Interviewer: The target is a DUF503 domain-containing protein from Bacillota.

Target sequence: MITAICNIEIYIYESNSLKDKRKVIKSLMNRIRERYNVSVSETDYNEKWNRAVISVAHVSNSRVLGEQIIDKVIDFIEKDGRVEITNTERMTY

Starting nanobody sequence: QVQLQESGGGLVQAGGSLRLSCAASGNTFSTDIYGWYRQAPGKEREFVAAINSRGITKYADSVKGRFTISRDNAKNTVYLQMNSLKPEDTAVYYCASYKYAYWGQGTQVTVSS

Co-folded model of the target and the binder:
């Protein structure tokens, strides 16, 4: 059993408030869940108005599939365009 | 910590140009993301433009093609070149550091018709 995890640190370009950030983050996470078989949650900087960490997890029997799904999620976030990814931290268990 | 000082605002006729500067102090300029926001009287502050540490830029739709953000890491300075100015661009313009979530004190831009 392979658990692929990625912690993705982001800044939200157009946010002026915690309300603005939360709207963007909720929208982004919902769109990720709709497209990919992953668990996704905001896991750090929850009270910061212009930044967050989004954590993504995928469970399978394939390390390669897990890595590919994480790559697709990162690419999706970049193409969405509302946020800047500043760090990614991958873990496998 | 970071200190941000905007300059270059003023009164300009519609169709004119203005260049704003933001001098940043601190040791982390080259790794930070900088942006410009603006606030017109009675309105919420809105995003204008941003530039990341690699020089990649993002613009609000209302200013695309007219405004250009840039940075000079040697001078620790961020610029906003504003061309084809419209009365709707009238606002106080704020420089922002994303890493420190700081706003400068702002510079007034007034565009007359």
């Amino acid at each position: 059993m392979i658990t692929a995890i990625c912690n993705i640190e982001i800044y939200i370009y157009e946010s002026n408030s915690l309300k603005d950030k939360r709207k963007v983050i909720k929208s982004l996470m919902n769109r990720i869940r709709e497209r990919y078989n992953v668990s996704v949650s905001e896991t750090d900087y929850n009270e910061k108005w212009n930044r967050a960490v989004i954590s993504v997890a995928h469970v399978s029997n394939s390390r390669v599939l897990g890595e590919q799904i994480i790559d697709k999620v990162i690419d999706f976030i970049e193409k969405d365009g509302r946020v800047e990814i500043t760090n990614t931290e991958r873990m496998t268990y | 910590q970071v200190q941000l000082q905007e300059s270059g605002g003023g009164l300009v006729q519609a169709g004119g140009s203005l260049r704003l500067s933001c001098a940043a102090s601190g040791n982390t300029f080259s790794t930070d993301i900088y942006g410009w926001y603006r606030q017109a009287p009675g309105k919420e502050r809105e995003f204008v433009a941003a530039i990341n540490s690699r020089g990649i830029t993002k613009y609000a739709d209302s200013v695309k093609g007219r405004f250009t953000i840039s940075r000079d890491n040697a001078k620790n300075t961020v610029y906003l070149q504003m061309n084809s100015l419209k009365p709707e661009d009238t606002a106080v313009y704020y420089c922002a550091s994303y890493k420190y979530a700081y706003w400068g004190q702002g510079t007034q831009v007034t565009v007359s018709s």

Designer: All structures and effects here come from computational predictions of the binding interface, not from measurements.

Interviewer: Numbering each chain sequentially, what does the binder replacement Y98W do?

Designer: Predicted affinity falls sharply. Y98, in CDR3, rests against target Y11 and Y13 and hydrogen-bonds to the Y13 backbone, while its own backbone bonds to target N50. Tryptophan leaves no reliable binding arrangement, perhaps because it is bulkier and lacks the hydroxyl. The starting design remains the parent sequence.

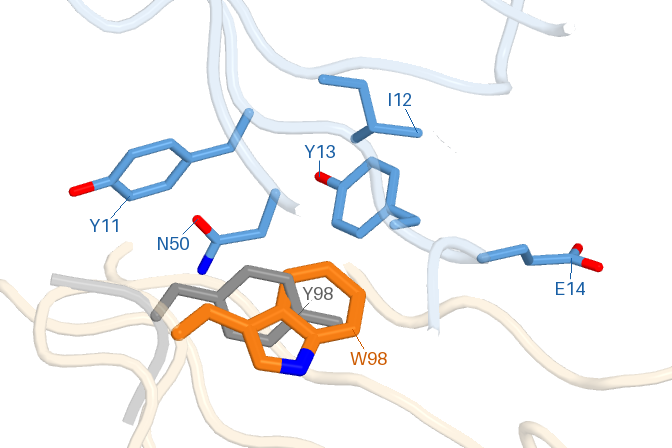
Y98W near target Y11, Y13 and N50, with the old side chain gray, the new one orange and target residues blue. The close-ups each come from a single predicted structure, whose polar contacts are dashed; the text goes by what most predictions agree on, which may be fewer bonds.

Interviewer: What about I33A/N52K/R54I/K58R?

Designer: This is a much better predicted binder and becomes the parent sequence. In CDR2, N52 hydrogen-bonds to target E84, whereas K52 forms a salt bridge with it and bonds to the backbone of target E78, D80 and V83. Lysine's long, positive side chain suits such a cluster of oxygens. R58 keeps the contact with target Y13 and trades a bond to the G81 backbone for a salt bridge with E14.

I54 gives up arginine's salt bridge to target E84 and only grazes E78. In CDR1, A33 still touches target E84 but no longer Y11. The binder also shifts: its I56 meets target K79 and its Y98 reaches E84, while hydrogen bonds to target Y13, S15 and N16 are lost. No single replacement can take the credit.

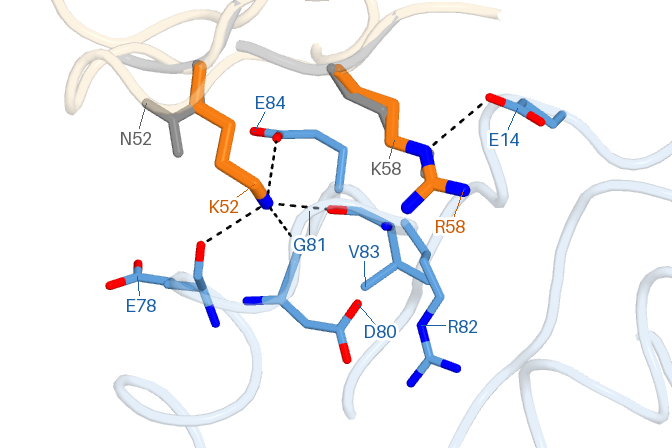
N52K and K58R near target E14, E78, D80, V83 and E84, with the old binder laid onto the new pose.

Interviewer: How does I56V/R58K/Y59P/Y98V compare?

Designer: It is predicted to be strongly deleterious. V56 only brushes target K79, K58 touches G81 instead of Y13 and E14, and P59 loses a faint contact with E14. V98 still meets target Y11, Y13 and E84, so keeping those neighbors is not enough. The lost E14 salt bridge may contribute.

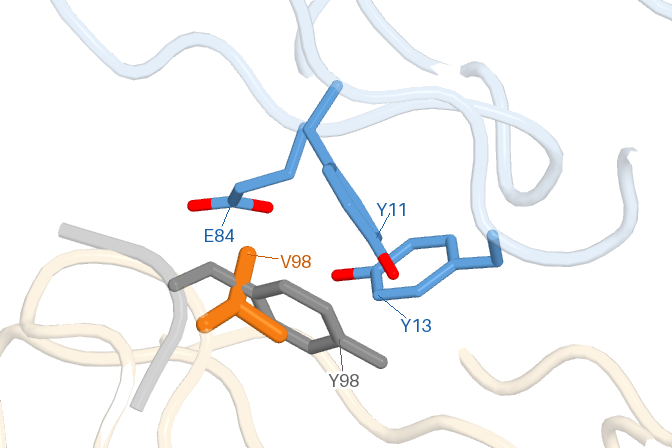
Y98V beside target Y11, Y13 and E84.

Interviewer: And K52T/I56Q/R58I/Y98W?

Designer: Predicted affinity is far lower, with no dependable placement on the target. Threonine and isoleucine remove the positive charges that pair with target E84 and E14, and the residues facing K79 and Y11 change too, so the causes cannot be separated.

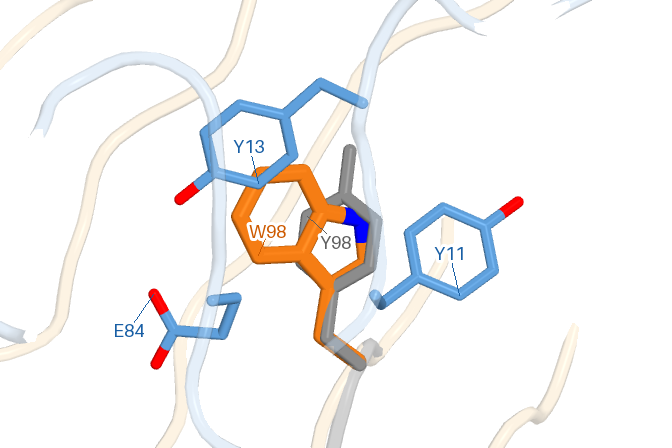
Y98W near target Y11, Y13 and E84, laid onto the parent's pose.

Interviewer: What happens with Y98Q alone?

Designer: It is predicted to be very harmful, and the complex becomes uncertain. Glutamine can hydrogen-bond, but it probably cannot replace the broad ring lying against target Y11, Y13 and E84.

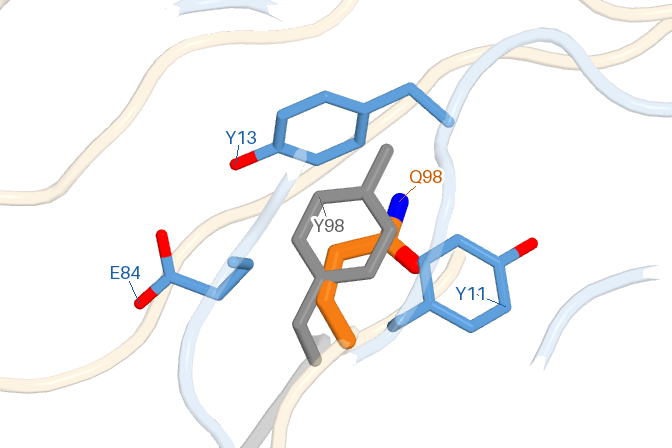
Y98Q beside target Y11, Y13 and E84.

Interviewer: The next step is A33I/K52N/R58K/Y98F.

Designer: That makes a much poorer predicted binder, without a convincing fit. Three positions revert to their starting residues, giving up the side chains that bridge to target E84 and E14. Phenylalanine keeps the ring at 98, but this combination cannot show whether the hydroxyl matters.

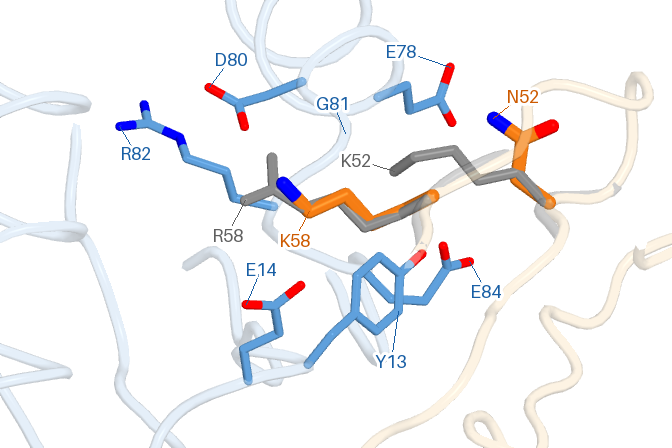
K52N and R58K near target Y13, E14 and E84, laid onto the parent's pose.

Interviewer: What does Y98H do?

Designer: Predicted affinity drops steeply, and no clear binding mode emerges. Histidine's smaller, more polar ring may cover target Y11 and Y13 poorly. Being aromatic is apparently not sufficient here.

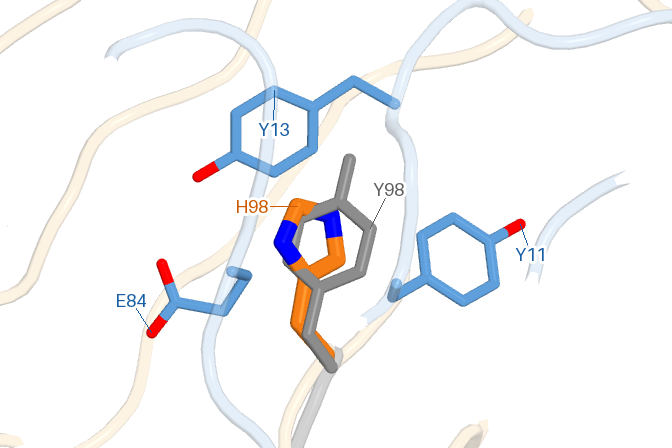
Y98H near target Y11, Y13 and E84, laid onto the parent's pose.

Interviewer: How about A33L/R58V/Y59N/Y98T?

Designer: The set is predicted to be highly deleterious and has no trustworthy docked structure. Leucine adds bulk beside target E84, valine cannot form a salt bridge with E14, and threonine removes the ring against Y11 and Y13. Any of these could contribute.

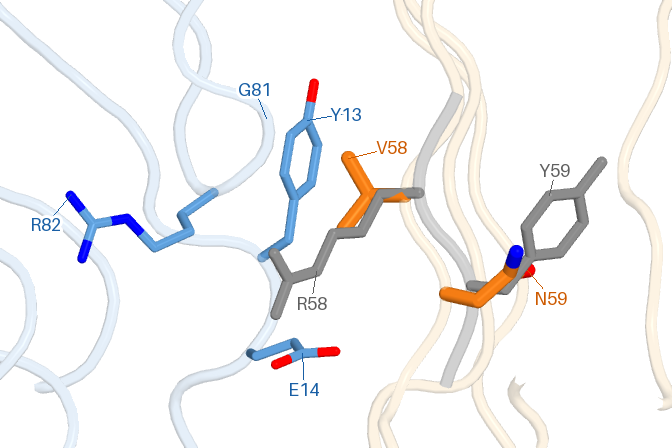
R58V and Y59N near target Y13, E14, G81 and R82.

Interviewer: And A33S/K52N/I56V/R58K?

Designer: Predicted affinity is much lower, and the binder's position is unresolved even with Y98 retained. Asparagine at 52 lacks the charge and reach that lysine brings to target E84 and the nearby backbone. Lysine at 58 keeps the charge but may not reproduce arginine's pairing with target E14.

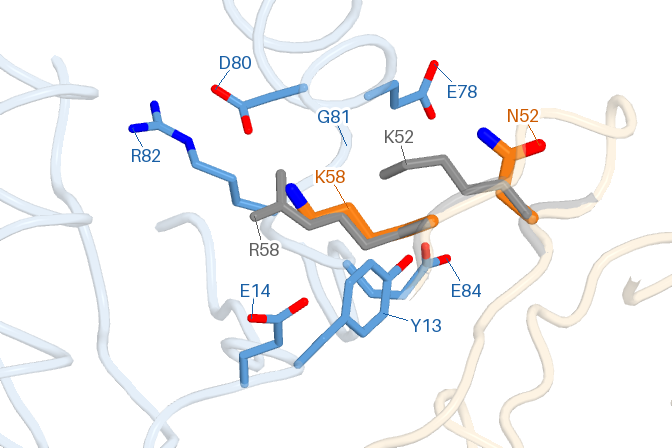
K52N and R58K near target E14, E78, D80 and E84, laid onto the parent's pose.

Interviewer: What comes of A50S/K52S/I54P/Y98L?

Designer: It is a far poorer predicted binder, with no settled interface. Serine adds polarity where A50, in CDR2, meets target Y13, and proline may constrain that loop. Losing K52 and Y98 together is a plausible cause, since both make extensive contacts.

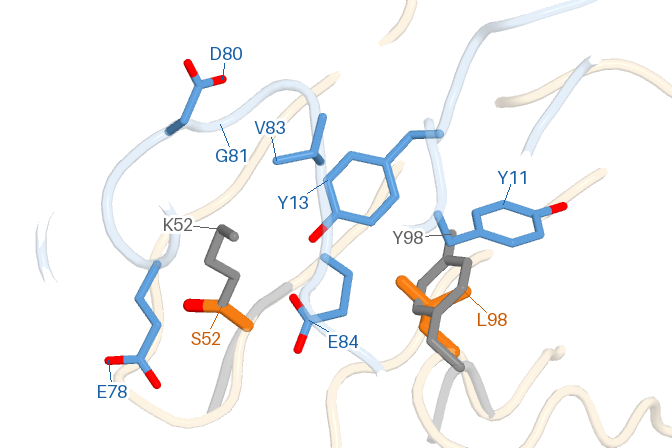
K52S and Y98L near target Y11, Y13, D80 and E84, laid onto the parent's pose.

Interviewer: What about A33M by itself?

Designer: This replacement is predicted to be severely harmful, leaving the docking in doubt. A33 sits against target E84, which binder K52 and Y98 also contact. A long methionine may crowd that junction.

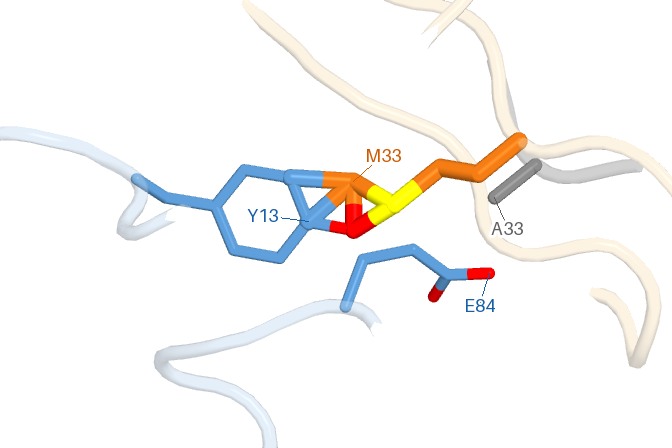
A33M beside target Y13 and E84.

Interviewer: What does Y100D do?

Designer: Predicted affinity rises, and this becomes the parent sequence. Neither residue at this CDR3 position makes steady contact with the target. However, neighboring binder K99 gains a salt bridge with target E84 and rests against T86, although binder D32 also comes near E84, a potentially repulsive pairing. The benefit seems indirect, perhaps through a change in how the loop sits.

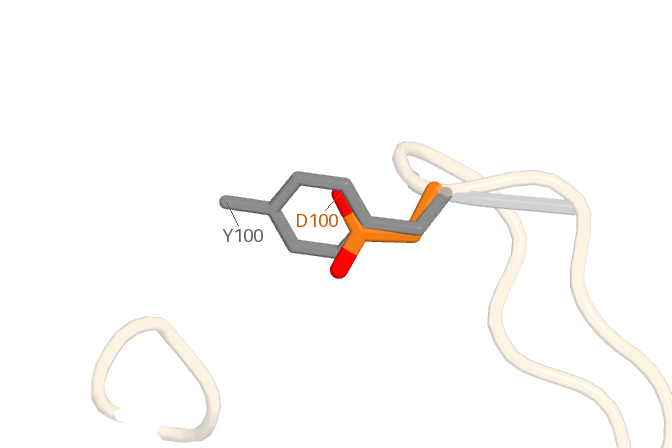
Y100D, with no target residue close enough to be drawn.

Interviewer: How does A50G/I54V/Y59L/Y98N fare?

Designer: Predicted affinity falls a long way, and no credible complex forms. Glycine removes the methyl group against target Y13, and asparagine removes the ring that touches Y11 and Y13. Binder positions 54 and 59 have only marginal contacts, so they are less obvious suspects.

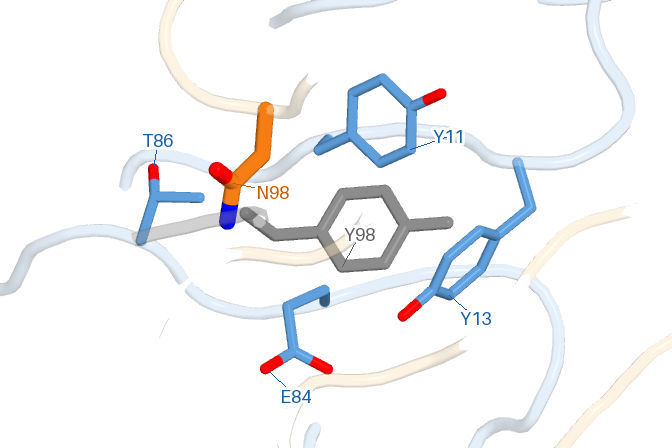
Y98N beside target Y11, Y13, E84 and T86.

Interviewer: And A50I/K52Y/Y59R/Y98T?

Designer: These are predicted to be very deleterious together, with no reliable orientation. Isoleucine may crowd target Y13, tyrosine cannot supply lysine's charge to E84, and Y98's packing surface is lost as well.

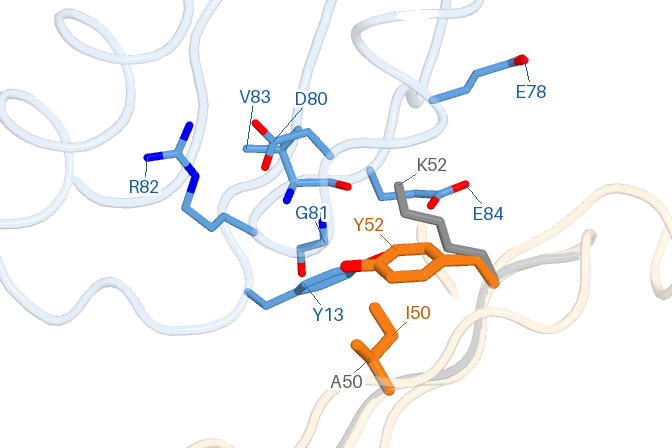
K52Y and A50I near target Y13, E78, D80 and E84, laid onto the parent's pose.

Interviewer: What happens with K99R?

Designer: It is predicted to be neutral. Arginine keeps the salt bridge to target E84, adds one to E78 and hydrogen-bonds to the I85 backbone, while giving up the T86 contact. Either positive side chain seems to suit this acidic patch, and the contacts do not explain why the extra bonds bring no gain. The parent sequence keeps K99.

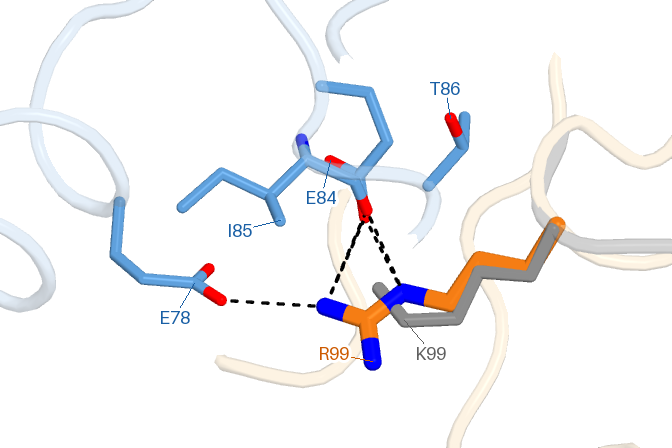
K99R beside target E78, E84, I85 and T86.

Interviewer: What about K52V?

Designer: Predicted affinity is drastically lower, and the binder has no well-defined position. Short, nonpolar valine can make neither the salt bridge to target E84 nor the bonds to the E78, D80 and V83 backbone. As a single replacement, it directly supports the importance of K52.

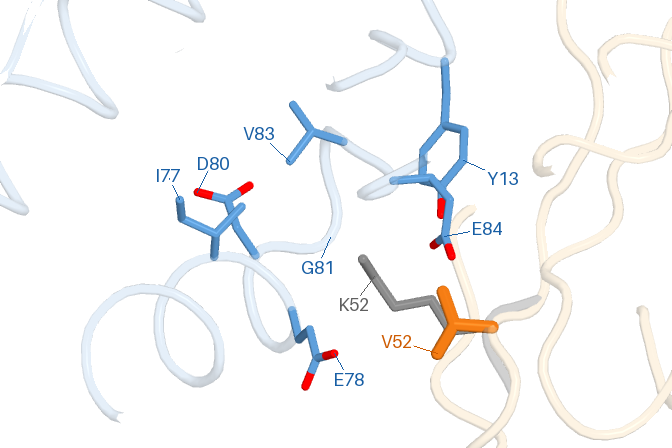
K52V near target E78, D80, V83 and E84, laid onto the parent's pose.

Interviewer: And K52Y/R58Q/Y59E/K99R?

Designer: This is a much poorer predicted binder, again lacking a dependable fit. It removes the charges at 52 and 58 that pair with target E84 and E14, and introduces a negative charge near E14. K99R is predicted to be harmless alone, so the other replacements are likelier causes.

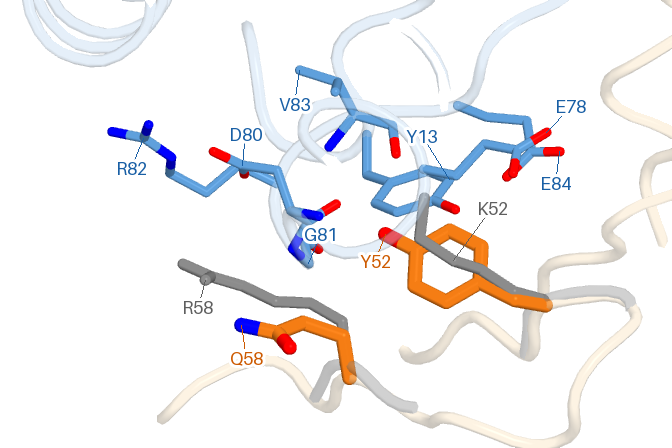
K52Y and R58Q near target Y13, E78, D80 and E84, laid onto the parent's pose.

Interviewer: Which design comes out best overall?

Designer: The one carrying I33A/N52K/R54I/K58R/Y100D. Its predicted affinity is far higher than the starting design's, though the modelled interface is only moderately confident.

Final sequence: QVQLQESGGGLVQAGGSLRLSCAASGNTFSTDAYGWYRQAPGKEREFVAAIKSIGITRYADSVKGRFTISRDNAKNTVYLQMNSLKPEDTAVYYCASYKDAYWGQGTQVTVSS

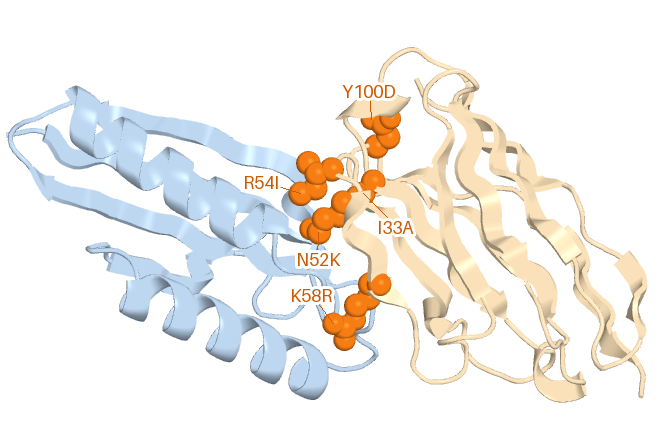
The final complex, with the target pale blue, the binder pale orange and side chains that differ from the start as orange spheres.

Interviewer: What does this target want from a binder?

Designer: The predictions favor positive side chains for its acidic residues and close packing on its tyrosines. On the binder, that means lysine at 52 for target E84 and the adjacent backbone, lysine or arginine at 99 for E84, and tyrosine at 98 against Y11 and Y13. Arginine at 58 pairs with target E14, although its contribution is never isolated.

Small alanines at binder positions 33 and 50 appear to fit beside target E84 and Y13. Binder Y37 bonds to the Y13 backbone, F47 lies against Y13 and E14, and I56 meets K79. Aspartate is favored over tyrosine at 100, apparently indirectly. The predictions argue against bulk such as methionine at 33, losing the lysine at 52, or exchanging Y98, even for tryptophan or histidine.